# Substitutions in a minibinder against a URO-D domain protein

The target is a bacterial uroporphyrinogen decarboxylase (URO-D) domain-containing protein.

Target sequence: MLRCFDKPGWVHELLGILLEKKLRFIETMKGARFDLIETGGGAASSTLISPALHKEFCLPYDRKMHDALHSLGFSAAYHTCGGTKGIEEMIVANGCDASETLAPMSIGGNQEPWEFKAKIGKRLALVGGLDQHNVLTSGTREEIRAMVHKLFEKVGHEGGYILSCCDHFFETPPANIRVYAEAARECTY

Starting binder: GSSSRGRLLFVRLDFDFVDDDDGRVLFNVTFVYELEDEDAVDEAEEEARSRVAALADDDEDAEVSVSVTPYRVDGSLYATITVVVVTSV

The predicted pose of the binder on its target:
């Protein structure tokens, strides 16, 4: 982070080396029988780095990674661990096929999933949006149901949406998982 | 695909910088496999380890840790395998 300001050329050289390692890794998956690979990183969010830093230090390398995945026949889901406000157009521009996490403000995002949807429209498939901690694990039946329906209505109304938790969830009561599953089934045909 | 008793369904590749040494990075790689039976878990772990070797191939001091979590969904057997690699760049 600090070196992005002091020594940007050095940071670009380092990111180029990391990109080469990542490209070697994806070559090991050539011929595998799945279509989608999740990319991105914890630092690639507008809650951790500015949009300007994202554009200079994330976008060109993310684009090269996604182009390489496409050349091998894979689709890419770009994982943004935190906020997306201010980087929506860069996520569209980085060549991913889907944006994943959509962290709501309740768990560290800086805009709601439906605000992100409104900005990008149909240009990306979307995955996530459900607060795994405050809604799925700790919420009431009514709160879980209400959020699931709201996400499908506001994010999923045009299709291209997969309802999912935003991160690994800790031990969630089985009853809450059942409520989530029931509500999700009500929202699909 | 693979001739093993497991099928790779999903891969997540994540990384961050480790501030304890300039040029050290952490890769966090998650694999999800669909397995034919419980005997395939070790084969899936071995395959996951082999795939991540490319991330640390040029670093003999790389630190590698693996977590394996098998589980069932609607009678189908899966394993989530997380490999954390700390390596020098």
């Amino acid at each position: 982070m600090l070196r992005c300001f002091d020594k940007p050329g050095w940071v670009h050289e380092l990111l180029g080396i990391l990109l080469e390692k990542k490209l070697r890794f994806i070559e090991t998956m050539k011929g595998a029988r799945f279509d989608l690979i999740e990319t991105g990183g914890g630092a690639a969010s507008s809650t951790l780095i500015s949009p300007a830093l994202h554009k200079e230090f994330c976008l060109p390398y993310d684009r090269k990674m996604h182009d390489a995945l496409h050349s091998l026949g894979f689709s890419a889901a770009y994982h943004t661990c935190g906020g997306t406000k201010g980087i929506e157009e860069m996520i569209v521009a980085n060549g991913c096929d889907a944006s994943e996490t959509l962290a709501p403000m309740s768990i560290g995002g800086n805009q709601e999933p439906w605000e992100f949807k409104a900005k990008i429209g149909k240009r990306l498939a979307l995955v996530g949006g459900l607060d795994q901690h405050n809604v799925l694990t700790s919420g009431t039946r009514e709160e879980i149901r209400a959020m699931v329906h709201k996400l499908f209505e506001k994010v999923g109304h045009e299709g291209g949406y997969i309802l999912s938790c935003c991160d690994h969830f800790f031990e969630t009561p089985p009853a809450n998982i059942r409520v989530y599953a029931e509500a999700a089934r009500e929202c699909t045909y | 695909g693979s001739s093993s008793r497991g099928r790779l369904l999903f891969v997540r590749l994540d990384f961050d910088f480790v501030d304890d040494d300039d040029g050290r990075v952490l890769f966090n790689v998650t694999f999800v496999y669909e397995l034919e039976d419980e005997d395939a878990v070790d084969e899936a772990e071995e395959e996951a380890r082999s795939r991540v070797a490319a991330l640390a191939d040029d670093d003999e001091d790389a630190e590698v840790s693996v977590s394996v979590t098998p589980y069932r969904v609607d009678g189908s057997l899966y394993a989530t395998i997380t490999v954390v690699v700390v390596t020098s760049v």

All structures here are computed, and the effect of each substitution is inferred from those predictions rather than measured.

## 1. R7A

R7A is flagged as probably neutral for predicted affinity. Arg7, on the binder's first strand, only grazes target Arg33, and alanine makes no lasting contact. The long charged side chain seems to contribute little, and the starting sequence remains the working design.

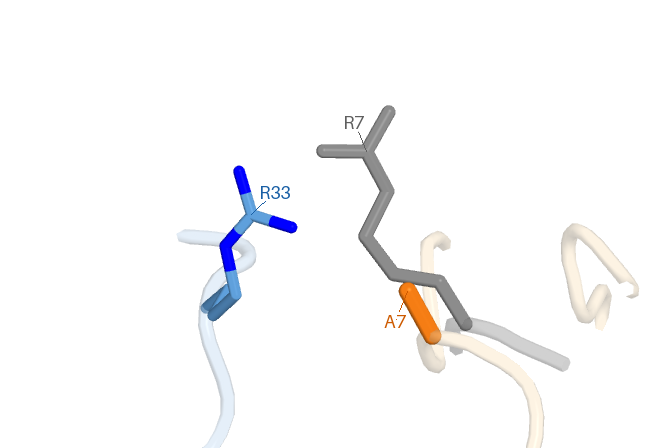
R7A near target Arg33, with the old side chain in gray, the new one in orange and the target residue in blue. Throughout, dashed lines are the polar contacts of just the one model drawn; the text follows the consensus of the predictions, so the two can differ.

## 2. L9F

Against the target, the L9F variant is predicted to perform on par with the working design. Leucine and phenylalanine at this first-strand position both just brush target Phe34. The ring finds no extra packing, so Leu9 stays.

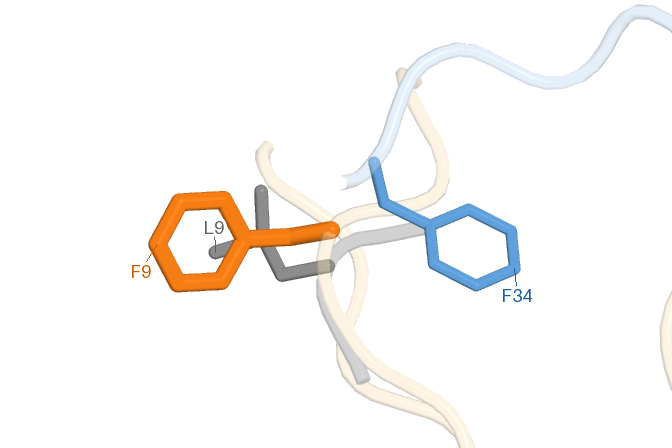
L9F beside target Phe34.

## 3. F17I

The modelled outcome of F17I is improved engagement of the target. On the binder's second strand, Phe17 rests against target Leu14 and Leu18, whereas isoleucine keeps only Leu14. Elsewhere, binder Phe15 gains contact with target Leu15, and binder Asp20 with target Arg3. The smaller, strand-favoring side chain may let its neighbors settle closer. F17I enters the working design.

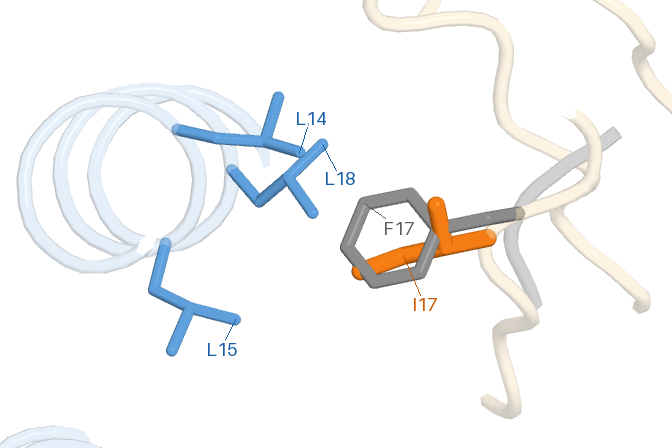
F17I with target Leu14, Leu15 and Leu18.

## 4. D14N

The binder with D14N is a weaker predicted hit than the working design. Its loop residue Asp14 skims target Gly40, Gly41 and Gly42, while asparagine skims only the first two. Binder Arg12 also loses its packing and hydrogen bond with target His79, and binder Leu13 its backbone hydrogen bond to target Gly40. Removing the charge may unsettle the neighboring strand, and Asp14 is retained.

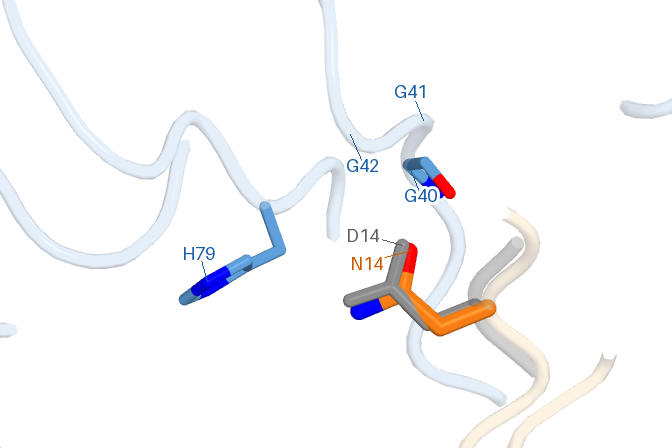
D14N with target Gly40, Gly41, Gly42 and His79.

## 5. R12F

With R12F applied, binding is expected to stay about the same. Arg12, on the binder's first strand, forms a salt bridge with target Glu38 and a hydrogen bond to His79. Phenylalanine can make neither, but it still lies against both residues and adds target Thr39. Packing plausibly offsets the lost polar bonds, but the substitution is not adopted.

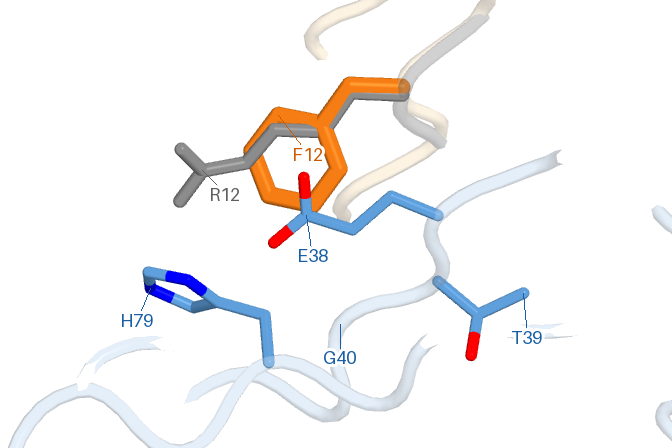
R12F with target Glu38, Thr39, Gly40 and His79.

## 6. A53S

Relative to the working design, A53S is predicted to bind about equally well. Position 53 lies in the binder's helix, where neither alanine nor serine holds a contact with the target. The added hydroxyl has no partner across the interface, so Ala53 stays.

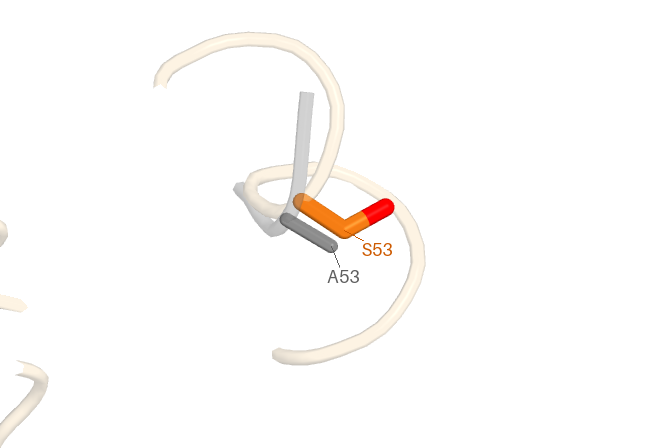
A53S, with no target residue near enough to draw.

## 7. V25A

V25A is flagged for a predicted loss of affinity. Val25, on the binder's third strand, sits against target Leu18, which alanine hardly reaches. The two contacts gained with F17I disappear, as does the backbone bond from binder Leu13 to target Gly40. Trimming two methyl groups probably leaves this hydrophobic patch underfilled, and the variant is dropped.

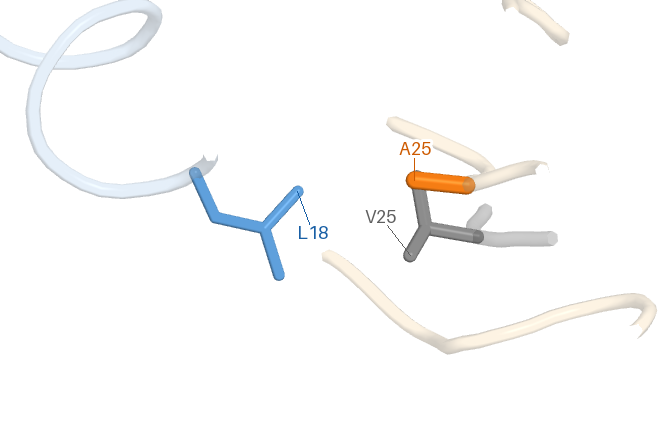
V25A opposite target Leu18.

## 8. V11F

The V11F variant performs worse than the working design in the prediction. Both side chains at this first-strand position contact target Phe25, Met29, Phe34 and Ile37, and the backbone bond to target Glu38 survives.

The cost seems to fall further along the binder. Although Phe31 picks up target Met29, Leu13 loses its backbone bonds to target Glu38 and Gly40, and Phe15 leaves target Gly41. A ring in a pocket that suits valine may pry the paired backbones apart. Val11 stays.

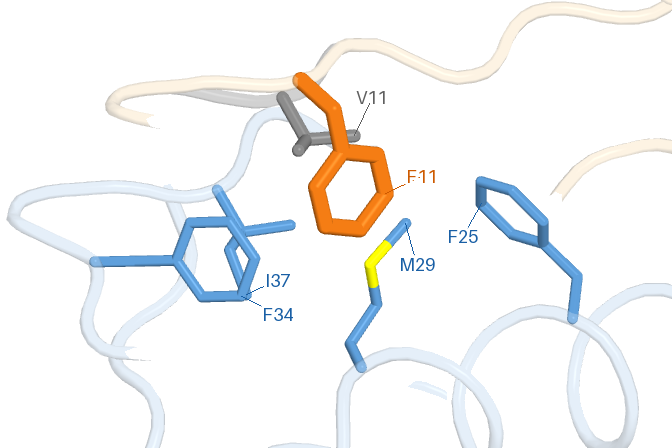
V11F among target Phe25, Met29, Phe34 and Ile37.

## 9. V25I

For V25I, the computed outcome is poorer engagement. Isoleucine packs against target Leu18 just as valine does, yet binder Phe15 again loses target Leu15, and binder Asp20 loses target Arg3. Since a smaller and a larger side chain both cost these contacts, valine probably sets the spacing against the target helix. It is retained.

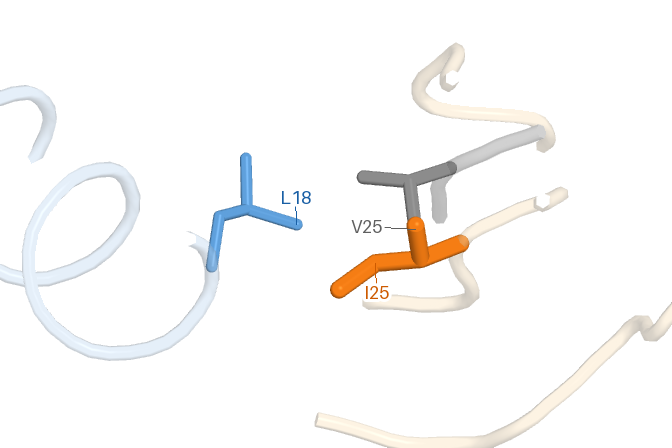
V25I opposite target Leu18.

## 10. F15N

The binder with F15N is a far stronger predicted hit than the working design. Its loop residue Phe15 contacts target Leu15, Leu18, Lys22 and Gly41, with a backbone bond to Gly42. Asparagine instead nestles against target Gly40 and Gly41, hydrogen bonding to the Gly41 backbone and to Ser45.

Binder Asp16 gains a salt bridge with target Lys22, which binder Leu55 now also touches. Binder Val18 replaces Ile17 against target Leu14, while binder Arg12 lets go of target His79.

A glycine-rich loop leaves its backbone accessible, so a small amide likely suits it better than a ring. Removing the ring may also free Lys22 for its new partner. The working design becomes F17I+F15N.

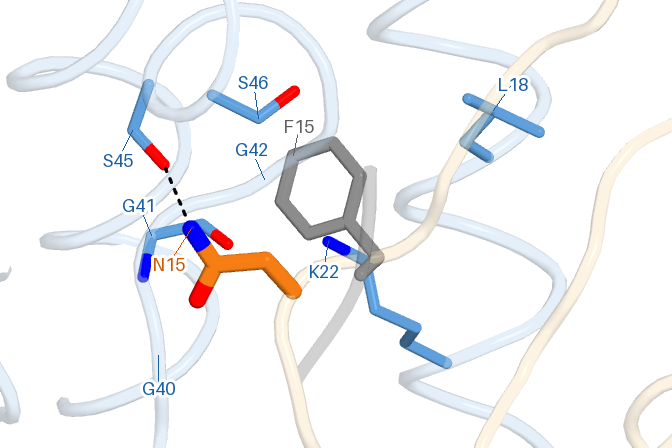
F15N with target Leu18, Lys22, Gly40 to Gly42, Ser45 and Ser46.

## 11. R51Y

When R51Y is applied, binding is expected to weaken. From the binder's helix, Arg51 hydrogen bonds to the backbone of target Thr28 and lies against Thr28 and Met29. Tyrosine keeps that packing but bonds to Thr28 through its own backbone.

The binder also rearranges further away. It loses the links from Leu13 to target Gly40, Asp16 to target Lys22 and Val18 to target Leu14. In exchange, binder Asn15, Ile17 and Phe27 reach target Lys22, Leu14 and Leu18, respectively. That appears to be a poor trade, and Arg51 stays.

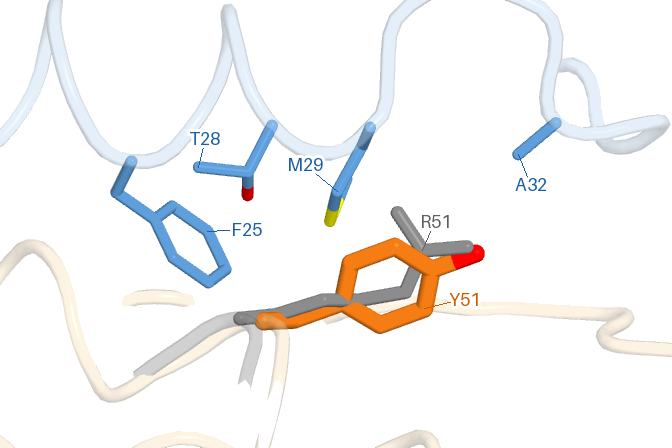
R51Y with target Phe25, Thr28, Met29 and Ala32.

## 12. F10L

Relative to the working design, F10L is predicted to bind far worse. Phe10, on the binder's first strand, lies against target Glu38, whereas leucine only brushes target Phe34 and Leu36. The same distant contacts are exchanged as with R51Y, including loss of the binder's Asp16 salt bridge. The larger penalty here suggests that the ring's broad face matters in itself, perhaps by bracing the strand pairing. Phe10 is kept.

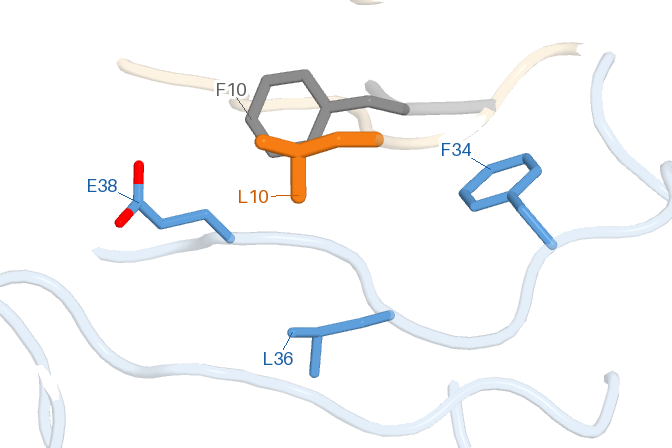
F10L with target Phe34, Leu36 and Glu38.

## 13. L55I

L55I is flagged as making little difference to predicted affinity. Leu55, in the binder's helix, contacts target Lys21, Lys22 and Phe25. Isoleucine drops Lys22 and adds a hydrogen bond from its backbone to target Arg24. Binder Asp58 gains salt bridges with target Lys21 and Arg24, but some packing goes, including binder Val11 against target Met29. The changes seem to cancel, so Leu55 remains.

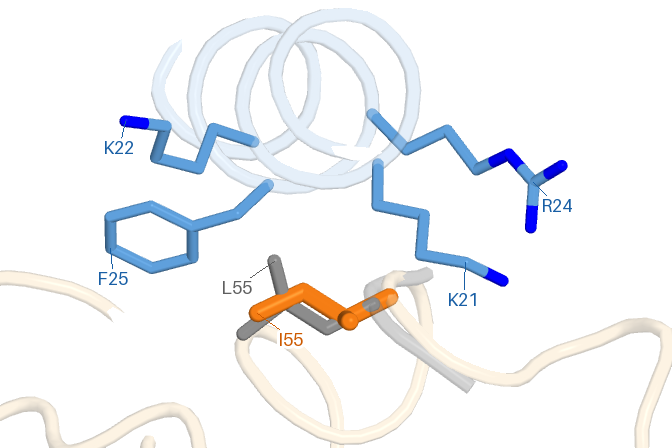
L55I with target Lys21, Lys22, Arg24 and Phe25.

## 14. L55N

Against the target, the L55N variant is predicted to do worse than the working design. Asparagine touches target Lys21 and hydrogen bonds to its backbone, but gives up leucine's contacts with Lys22 and Phe25. The binder shifts, making some new contacts while its Asp16 and Asp57 lose salt bridges to target Lys22 and Arg24, respectively. Taken with L55I, this suggests the position needs a hydrophobic side chain against Phe25. The variant is set aside.

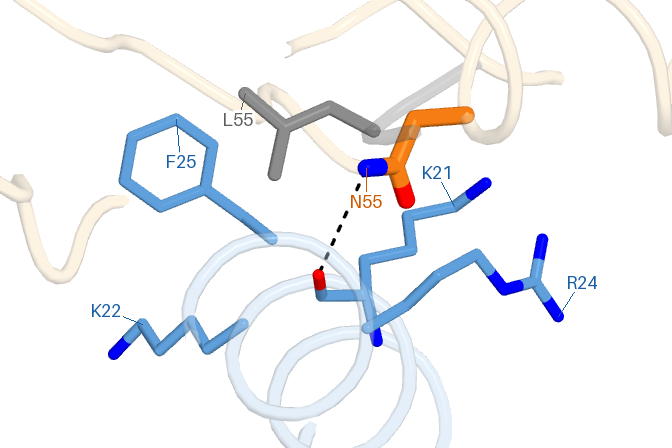
L55N with target Lys21, Lys22, Arg24 and Phe25.

## 15. N15Y

The modelled outcome of N15Y is a large loss of engagement. Tyrosine in this binder loop leans on target Leu18 and Lys22, much as phenylalanine does, and forfeits asparagine's hydrogen bonds to target Gly41 and Ser45. The binder's Asp16 salt bridge and its Leu13 bond to target Gly40 also go. Binder Arg12 regains target His79, evidently without making up the difference. Tyrosine's hydroxyl seems no substitute for a short amide here, and Asn15 stays.

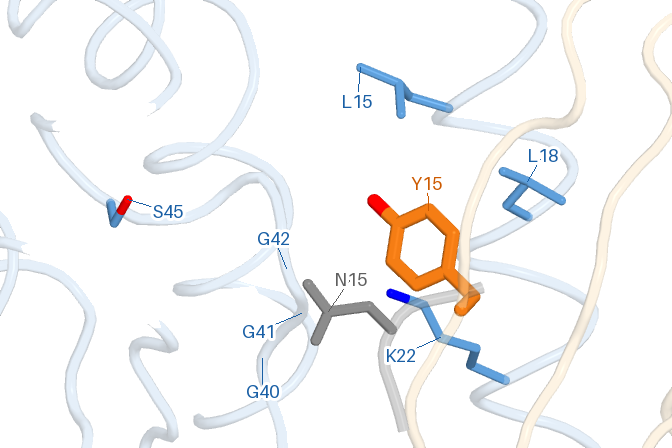
N15Y with target Leu15, Leu18, Lys22, Gly40 to Gly42 and Ser45.

## What the target wants from a binder

The best design overall is F17I+F15N, predicted to bind far better than the start, with a confidently modelled interface.

Final binder: GSSSRGRLLFVRLDNDIVDDDDGRVLFNVTFVYELEDEDAVDEAEEEARSRVAALADDDEDAEVSVSVTPYRVDGSLYATITVVVVTSV

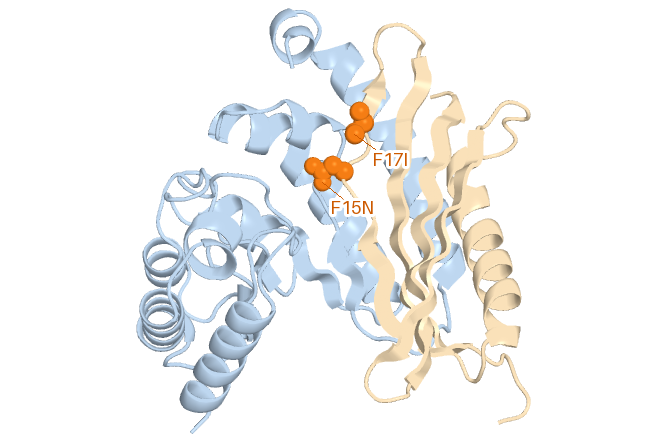
The final complex, with the target in pale blue, the binder in pale orange and the F17I+F15N side chains as orange spheres.

The predictions favor a binder strand whose Val11 and Leu13 backbones pair with target Glu38 and Gly40. That strand does best with an aromatic ring at position 10 and a compact valine at 11. Next to the target's glycine-rich loop, they favor a small hydrogen-bonding asparagine at binder position 15, flanked by Asp14 and by Asp16, which pairs with target Lys22.

Along the target helix, the preferred binder residues are valine at 25, leucine or isoleucine at 55, and arginine at 51, with isoleucine rather than phenylalanine at nearby position 17. Binder positions 7, 9, 12 and 53 each tolerate the one substitution tried.

The models argue against aromatic rings at binder positions 11, 15 and 51, leucine at 10, asparagine at 14 or 55, and resizing Val25 in either direction. Several of these keep their local packing while contacts elsewhere break, so check the backbone pairing and salt bridges after every substitution.